The target is a DUF3846 domain-containing protein from Dorea: MKTLKITTNNEILIVDVDLNDYKSIKKELGGYAESVLTGVMHEYFKTSVLMLVDEEGLIKNLPINVVASHFYGYQIHGQVIAGDVIFAISLGENMTGFGERDSEQWMDKMLRDFPVLRRSRSNDSK

The starting binder is an antibody Fv: VH: EVQLQQSGAELVKPGASVKLSCTASGFDSPFSNMHWVKQRPEQGLEWIGRINIKSGFTKYDPKFQGKATITADTSSNAAYLQLSSLTSEDTAVYFCARQYRSKLYWGQGTLVTVSS VL: DIVLTQSPASLAVSLGQRATISCRASESDDDDYDDRSHWYQQKPGQPPKLLIYRASNLASGIPTRFSGSGSRTDFTLTINPVEADDVATYYCQQNFGFTLAFGGGTKLEIK

Computed backbone of the complex, before any changes:
């Protein structure tokens, strides 16, 4: 399933992740995932969008993810997200991605809203 | 320093339902995975399922599908476990456990006794 | 999916001796077991208490006579020396994605 990823290098790209296979999620994040939904995210997405993060990113001393930290609410509580993140839609006990079309729409919007972001050079690899 | 407070003991009849509560205090974090764990008398720990209190994202162990329903109330930072169609096999202590950075922080447990 | 097999199921140890408890994870495609392996102590009427996290890290307030070791699928909790206060049931636990697994438990008794 196609969805969005934001890296610690401020790259945004569309990735293909099986969001119902934890090993696929772990491979994409490099660690065990934790789901995040905040008021900042609710205001931005208006739907049940989750941010999947490495639950031990800070303990591992992974680089800070600036845009993910904004979605986490850093401007409110001062806490940060470390590591790459991927986005998912909650469907009860399952998750799904945005799909290719909606991933492109959200990517275009995020590129406008977060000038620090750059489209990944490998996004044409799907 | 997580503090979890569970609802009080329950004495219920076979075939009834019961709803247990677990309220977290001392932090407010989007990393709010609350687990429910069953322990029958003199038995081991059985994972029932989990919920992220903020998002509502849930997962169940397959053997508790249809038996257990986990819900949450974000405003009170609480999770709930509802057990349906109770039998003597449901007599157990039910723990809530908050997952934070891979570690579990446990509530005190709630005893449910199913007796005719 | 993941099964944790603890051994022994019960263990009787003299005061001052070493107790060793083993935990084995079933073979799965997950090769990060040591980062998510934890040990808990449970006394009757109490919730489980964290002893060791991420295979070998001692939890806050836990005496140094408790230690953990192991990697991949094989993990060990060691209590040395055993004291009377250590009479309890011990559980290994692992996180697997959004789920948890527990070992069957090991009752420790003083002989």
């Amino acid at each position: 399933m196609k969805t969005l990823k934001i890296t610690t290098n401020n790259e945004i790209l569309i990735v293909d992740v099986d969001l119902n296979d934890y090993k696929s999620i772990k491979k994409e994040l490099g660690g065990y995932a934790e789901s995040v939904l905040t008021g900042v995210m609710h205001e931005y997405f208006k739907t049940s969008v989750l941010m999947l993060v490495d639950e031990e990113g800070l303990i591992k001393n992974l680089p800070i993810n600036v845009v993910a930290s904004h979605f986490y609410g850093y401007q409110i509580h001062g806490q940060v997200i470390a590591g790459d993140v991927i986005f998912a839609i909650s469907l009860g006990e399952n998750m799904t991605g945005f799909g290719e079309r909606d991933s492109e729409q959200w990517m275009d919007k995020m590129l406008r809203d977060f000038p620090v972001l750059r489209r990944s050079r490998s996004n044409d690899s799907k | 320093e997580v503090q979890l407070q569970q609802s009080g003991a329950e004495l219920v009849k076979p075939g009834a339902s019961v709803k247990l509560s677990c309220t977290a205090s001392g932090f407010d974090s989007p990393f709010s995975n609350m687990h429910w764990v069953k322990q029958r008398p003199e038995q081991g720990l059985e994972w029932i399922g989990r919920i992220n209190i903020k998002s509502g994202f849930t997962k169940y162990d397959p053997k508790f599908q249809g038996k257990a329903t986990i819900t949450a109330d974000t405003s009170s930072n609480a999770a709930y476990l509802q057990l349906s169609s109770l039998t003597s096999e449901d007599t157990a202590v039910y723990f809530c456990a908050r997952q934070y950075r891979s570690k579990l922080y446990w509530g005190q447990g709630t005893l449910v006794t199913v007796s005719s | 999916d993941i099964v944790l097999t603890q051994s022994p199921a019960s263990l009787a140890v003299s005061l001052g001796q070493r107790a060793t408890i083993s935990c084995r994870a079933s073979e799965s495609d997950d090769d990060d077991y040591d980062d998510r392996s934890h040990w808990y102590q449970q006394k009757p009427g109490q919730p489980p208490k964290l002893l060791i996290y991420r295979a070998s890290n001692l939890a806050s307030g836990i005496p140094t006579r408790f230690s953990g070791s192991g990697s991949r699928t094989d993990f060990t909790l060691t209590i040395n020396p055993v004291e009377a206060d250590d009479v309890a049931t011990y559980y290994c636990q692992q996180n697997f994605g959004f789920t948890l697994a527990f070992g069957g438990g090991t009752k420790l008794e003083i002989k």

Binder residues are labelled heavy or light and numbered sequentially along each chain. All structures are computed, and so is every verdict on whether binding improves, weakens or holds; nothing is measured.

The site centres on a target strand running from Ala33 to Val36. Heavy Phe31 rests against target Glu34, Val36 and Val53, while heavy Asn52 hydrogen-bonds to target Ser35. Nearby, heavy Phe57 covers target Leu50 and Met95, and heavy CDR3 reaches target Glu55 and Glu56. The light chain meets target Tyr22 and Tyr32 and pairs aspartates with target Lys23 and Lys26. Each trial modifies the parent sequence, meaning the best design so far.

## Trial 1

Do heavy F57Y and S102F reduce affinity for the target? Yes, predicted affinity falls sharply, and the parent sequence stays.

Heavy Phe57 in CDR2 lies against target Leu50 and Met95, a nonpolar patch that may not suit an added hydroxyl. Heavy Ser102 in CDR3 hydrogen-bonds to target Glu55 and Glu56, which a phenyl ring cannot do. The variant cannot be placed reliably, and either substitution could be responsible.

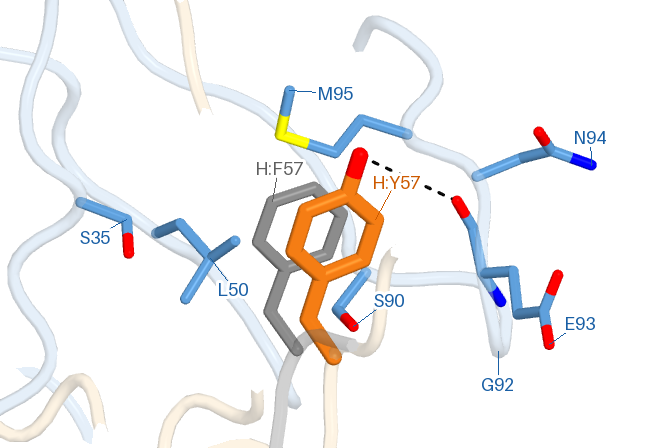
Heavy F57Y beside target Leu50 and Met95, with the old side chain gray, the new one orange and target residues blue. Each close-up shows one of several predicted models, with close polar atoms joined by dashes; the text counts only contacts that most of the models share.

## Trial 2

For binding, is the variant with heavy N33V and Q99Y an upgrade or a downgrade? A predicted upgrade, and both substitutions are carried forward.

In CDR1, heavy Val33 packs against target Glu34 where asparagine made a hydrogen bond. In CDR3, heavy Tyr99 gives up glutamine's bond to target Glu55 and finds no lasting partner; heavy Ser102 also loses its bond to that glutamate. Better packing may outweigh these polar losses, but neither substitution is tested alone.

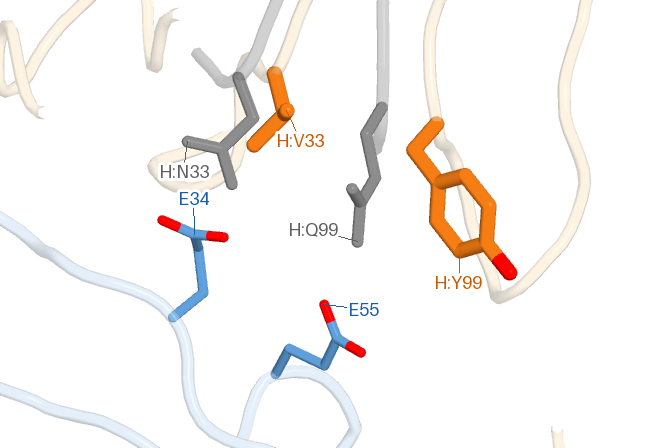
Heavy N33V and Q99Y with target Glu34 and Glu55.

## Trial 3

Is binding diminished by heavy P30I and T58I? No, it is predicted to be enhanced, and both join the parent sequence.

Heavy Ile30 in CDR1 leans on target Tyr72, as proline did. Heavy Ile58 in CDR2, like threonine, only grazes target Gly92 and Glu93. Isoleucine is a plausible partner for an aromatic ring, but the unchanged contacts leave the gain unexplained.

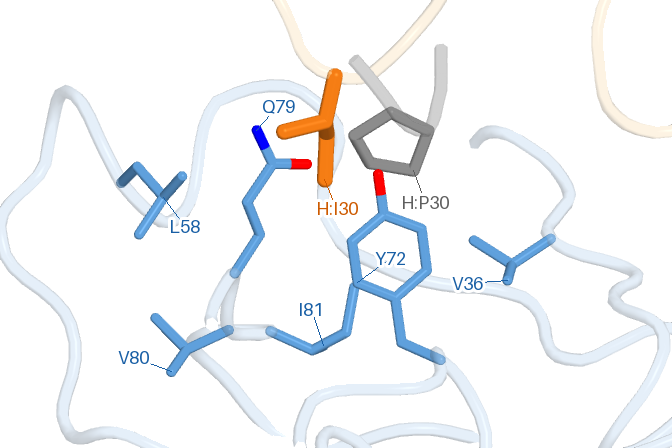
Heavy P30I with target Tyr72, Val36 and Ile81.

## Trial 4

Do heavy R50E and light R54I lower affinity? Yes, modelled affinity drops steeply, so neither is kept.

Heavy Arg50 in CDR2 forms a salt bridge with target Glu34, and glutamate would probably turn that attraction into repulsion. Light Arg54, also in a CDR2, has no consistent target contact in the parent sequence. Charge reversal is thus the likelier cause, although no dependable bound structure emerges.

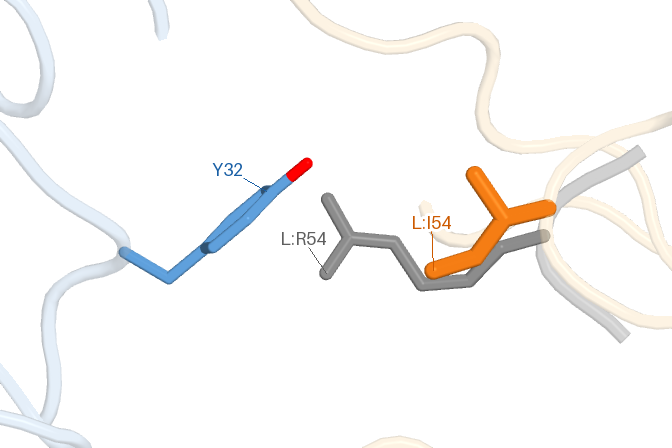
Light R54I laid onto the parent structure, with target Tyr32.

## Trial 5

Are heavy S55T, R101N and K103Y together an upgrade or a downgrade? A downgrade in predicted binding, and the parent sequence stands.

Heavy Thr55 in CDR2 keeps serine's hydrogen bond to target Ser35 and its packing along target Ser35 to Leu37. In CDR3, heavy Asn101 brushes target Ile59, where arginine had no stable contact, and heavy position 103 remains unengaged. Heavy Asn52 gains a bond to target Ser35, but heavy Phe57 loses target Leu50. Threonine's extra methyl may disturb that neighbouring ring.

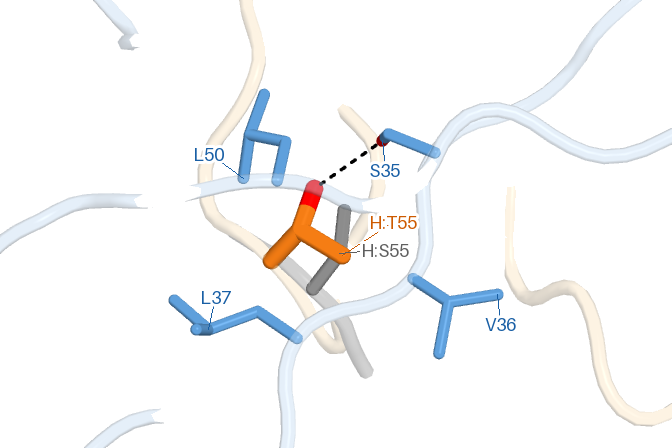
Heavy S55T with target Ser35, Val36, Leu37 and Leu50.

## Trial 6

Is binding diminished in the heavy K54R and S55N variant? Yes, greatly so in the prediction, and both are discarded.

Heavy position 54 in CDR2 trades a glancing contact with target Leu37 for one with target Tyr72. Heavy Asn55 retains the hydrogen bond to target Ser35 and contact with Leu37, but no longer packs against target Ser35 or Val36. The longer amide may fit the strand less snugly than serine.

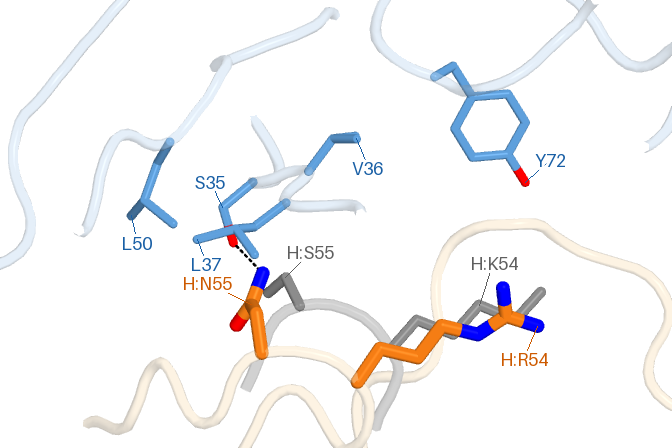
Heavy S55N and K54R with target Ser35, Val36, Leu37 and Tyr72.

## Trial 7

Do heavy F57Q and light R36K reduce affinity? Yes, a large decrease is predicted, and the parent sequence is retained.

Heavy Phe57 packs against target Leu50, Glu93 and Met95, whereas glutamine merely skims target Glu34 and Ser35. Light Arg36 in CDR1 rests on target Tyr32 and forms salt bridges with target Glu55 and Glu56. Lysine holds none of these, suggesting that charge alone cannot replace arginine's reach and flat end group.

Light Asp35 gains a hydrogen bond to target Tyr32, but heavy Lys59 loses its packing against target Glu93, and light Ser28 its backbone bond to target Lys23.

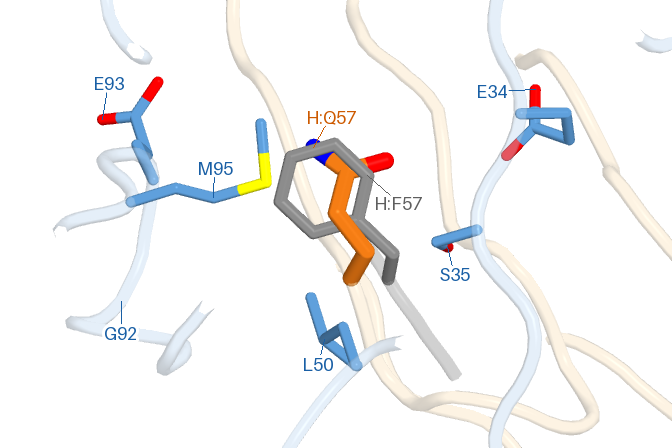
Heavy F57Q with target Glu34, Ser35, Leu50 and Met95.

## Trial 8

Is heavy S55Y with light R36F an upgrade or a downgrade? A severe downgrade in computed binding, so neither is adopted.

No trustworthy placement is found for this variant. Tyrosine may be too bulky where heavy Ser55 nestles against target Ser35 to Leu37. Light Phe36 might still meet target Tyr32, but cannot reproduce arginine's salt bridges to target Glu55 and Glu56.

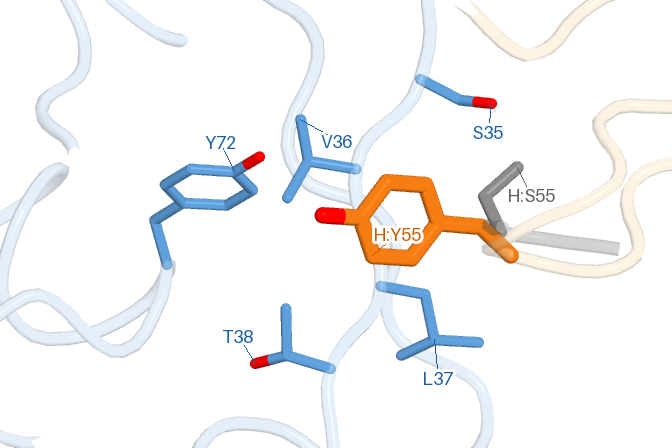
Heavy S55Y laid onto the parent structure, with target Ser35, Val36 and Leu37.

## Trial 9

Is binding diminished by heavy K54D, heavy S102D and light F96Y? No, modelled binding is enhanced, and all three enter the parent sequence.

Heavy Asp54 just brushes target Leu37, as lysine did, and light position 96 in CDR3 has no regular partner with either ring. Heavy Asp102 replaces a hydrogen bond to target Glu56 with a negative charge close to that glutamate, normally an unfavorable arrangement. These contacts do not explain the improvement.

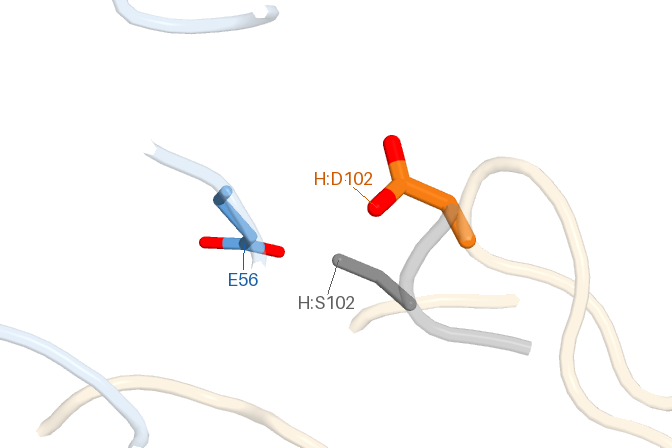
Heavy S102D with target Glu56.

## Trial 10

Do heavy F57L, heavy I58V and light D34N weaken affinity? Yes, predicted affinity is far lower, and none is kept.

Heavy Leu57 still reaches target Leu50 but misses Met95, suggesting that it is too small to span the patch. Heavy Val58 keeps the faint contacts with target Gly92 and Glu93. In CDR1, light Asn34 loses aspartate's packing against target Tyr32. Light Arg36 also loses its salt bridge to target Glu55, while target Lys23 exchanges a hydrogen bond with light Ser28 for a salt bridge with light Asp29.

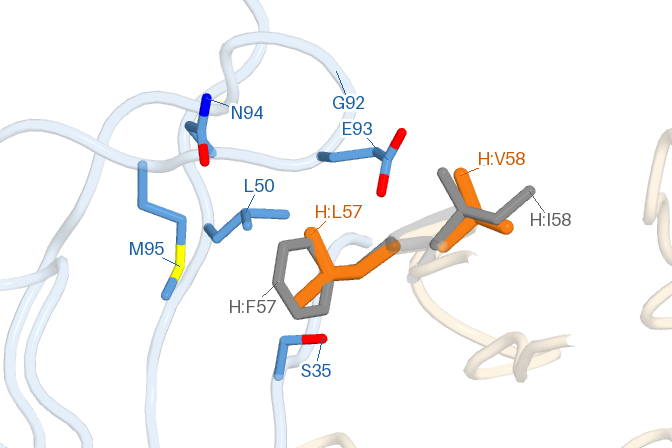
Heavy F57L and I58V with target Leu50, Gly92, Glu93 and Met95.

## Trial 11

Do heavy R50Q, F57L and D102Q amount to an upgrade or a downgrade? A major predicted downgrade, leaving the parent sequence in place.

Heavy Gln102 removes the like charge beside target Glu56. However, heavy Gln50 cannot form arginine's salt bridge with target Glu34, and heavy Leu57 offers target Leu50 and Met95 less surface. Those costs may dominate, though the bound arrangement is too uncertain to tell.

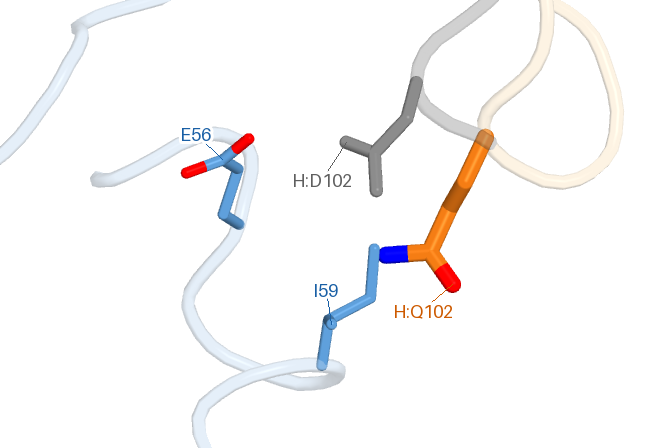
Heavy D102Q laid onto the parent structure, with target Glu56 and Ile59.

## Trial 12

Is binding diminished with heavy R50K and S55Y? Yes, it is expected to be much weaker, and both are dropped.

Heavy Lys50 preserves the positive charge, though perhaps not arginine's geometry with target Glu34. Heavy Tyr55 again puts a large ring where serine bonds to target Ser35. As in trial 8, no reliable complex results, which makes crowding at this position a shared suspect.

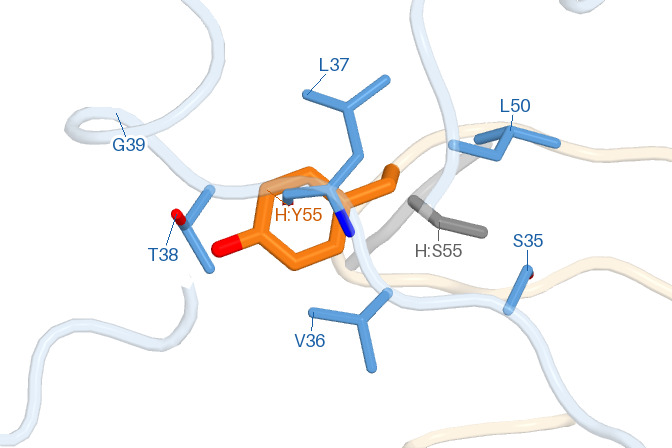
Heavy S55Y overlaid on the parent structure, with target Ser35 through Gly39 and Leu50.

## Trial 13

Do heavy S32K, S55T and D102P reduce affinity? Yes, computed affinity declines steeply, and the parent sequence remains.

Heavy position 32 in CDR1 stays unengaged, and heavy Pro102 removes the charge near target Glu56 without forming a contact. Heavy Thr55 keeps serine's contacts and adds target Leu50, which heavy Phe57 loses, echoing trial 5. Light Asp34 leaves target Tyr32, and target Lys23 again swaps light Ser28 for a salt bridge with light Asp29. Threonine may displace the ring, while proline may reshape heavy CDR3.

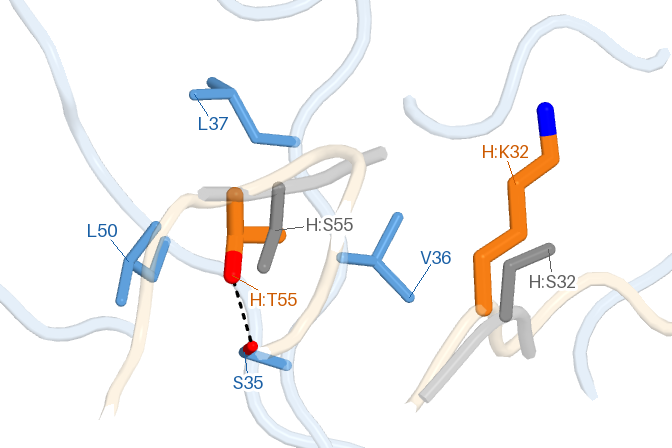
Heavy S55T and S32K with target Ser35, Val36, Leu37 and Leu50.

## Trial 14

Is heavy I58N with light G97V an upgrade or a downgrade? A large downgrade in predicted binding, so both are set aside.

Heavy Ile58 only grazes target Gly92 and Glu93, and light Gly97 in CDR3 only grazes target Tyr22. Such slight contacts explain little, and the variant has no convincing placement. Valine may crowd the site or resist a backbone shape that glycine allows.

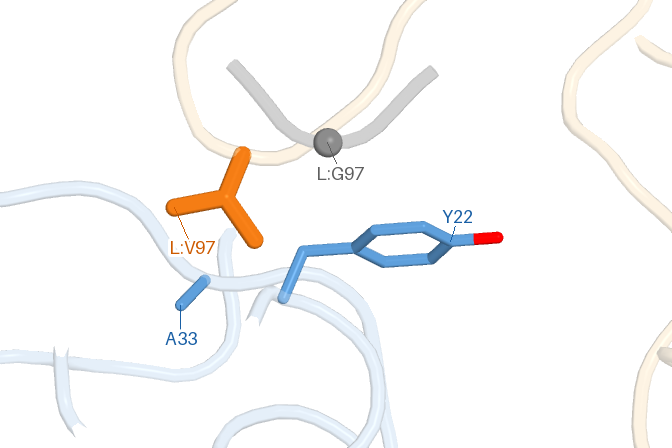
Light G97V with target Tyr22 and Ala33.

## Trial 15

Is binding diminished by heavy S55P and F57W? Yes, drastically in the model, and neither is carried forward.

Proline lacks the hydroxyl of heavy Ser55 and restricts the backbone beside target Ser35. Tryptophan may overfill the space heavy Phe57 occupies against target Leu50 and Met95. Both explanations are tentative because the variant's position on the target is unresolved.

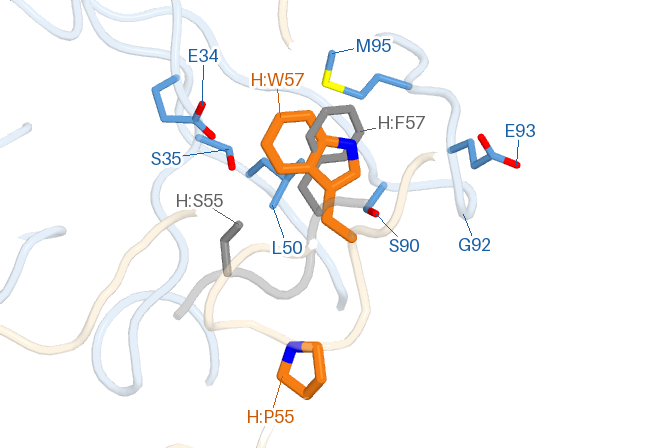
Heavy F57W and S55P laid onto the parent structure, with target Ser35, Leu50 and Met95.

## Trial 16

Do heavy V33Y, light R36L and light F98Y lower affinity? Yes, predicted affinity falls a long way, and the parent sequence is unchanged.

Tyrosine may crowd target Glu34 where heavy Val33 fits. Leucine cannot keep the salt bridge from light Arg36 to target Glu55. In CDR3, light Tyr98 adds a hydroxyl where phenylalanine meets target Tyr22 and Met95. Without a credible bound structure or separate variants, the causes cannot be untangled.

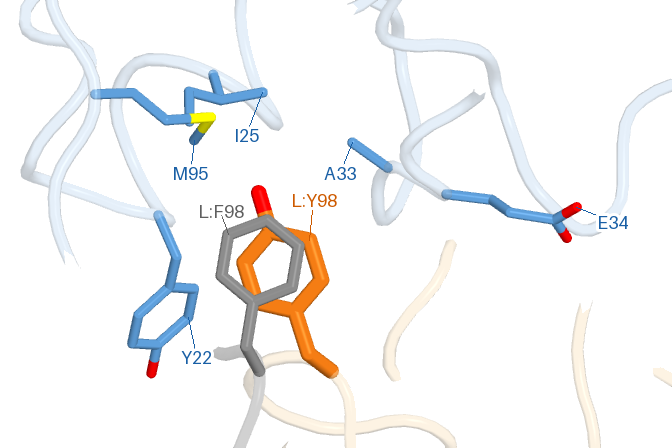
Light F98Y with target Tyr22, Ala33 and Met95.

## The resulting design

The best design comes from trial 9 and is predicted to bind far better than the start. It carries heavy P30I, N33V, K54D, T58I, Q99Y and S102D, plus light F96Y.

Its sequence is: VH: EVQLQQSGAELVKPGASVKLSCTASGFDSIFSVMHWVKQRPEQGLEWIGRINIDSGFIKYDPKFQGKATITADTSSNAAYLQLSSLTSEDTAVYFCARYYRDKLYWGQGTLVTVSS VL: DIVLTQSPASLAVSLGQRATISCRASESDDDDYDDRSHWYQQKPGQPPKLLIYRASNLASGIPTRFSGSGSRTDFTLTINPVEADDVATYYCQQNYGFTLAFGGGTKLEIK

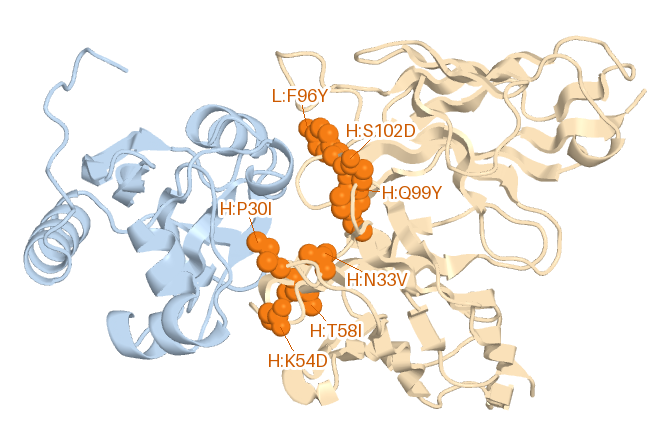
The whole final complex, with the target pale blue, the binder pale orange and side chains that differ from the start as orange spheres.

## What this target wants

The predictions favor nonpolar side chains in heavy CDR1: Ile30 against target Tyr72, and heavy Phe31 and Val33 against target Glu34. They also favor a small serine at heavy 55 beside target Ser35, and phenylalanines at heavy 57 and light 98 sharing target Met95.

Polar contacts complete the modelled interface. Heavy Arg50, light Arg36 and light Arg54 pair with target Glu34, Glu55 and Glu56 respectively, and light Asp30 with target Lys26. Heavy Asn52 hydrogen-bonds to the central strand, while heavy Lys59, Tyr60 and Gln65 hold target Glu93.

Because substitutions come in groups, individual lessons remain inferences. The predicted gains all leave heavy Arg50, Ser55 and Phe57 and light Arg36 intact. The predictions argue against replacing those arginines, even with lysine, enlarging heavy Ser55, or making heavy Phe57 smaller, larger or more polar.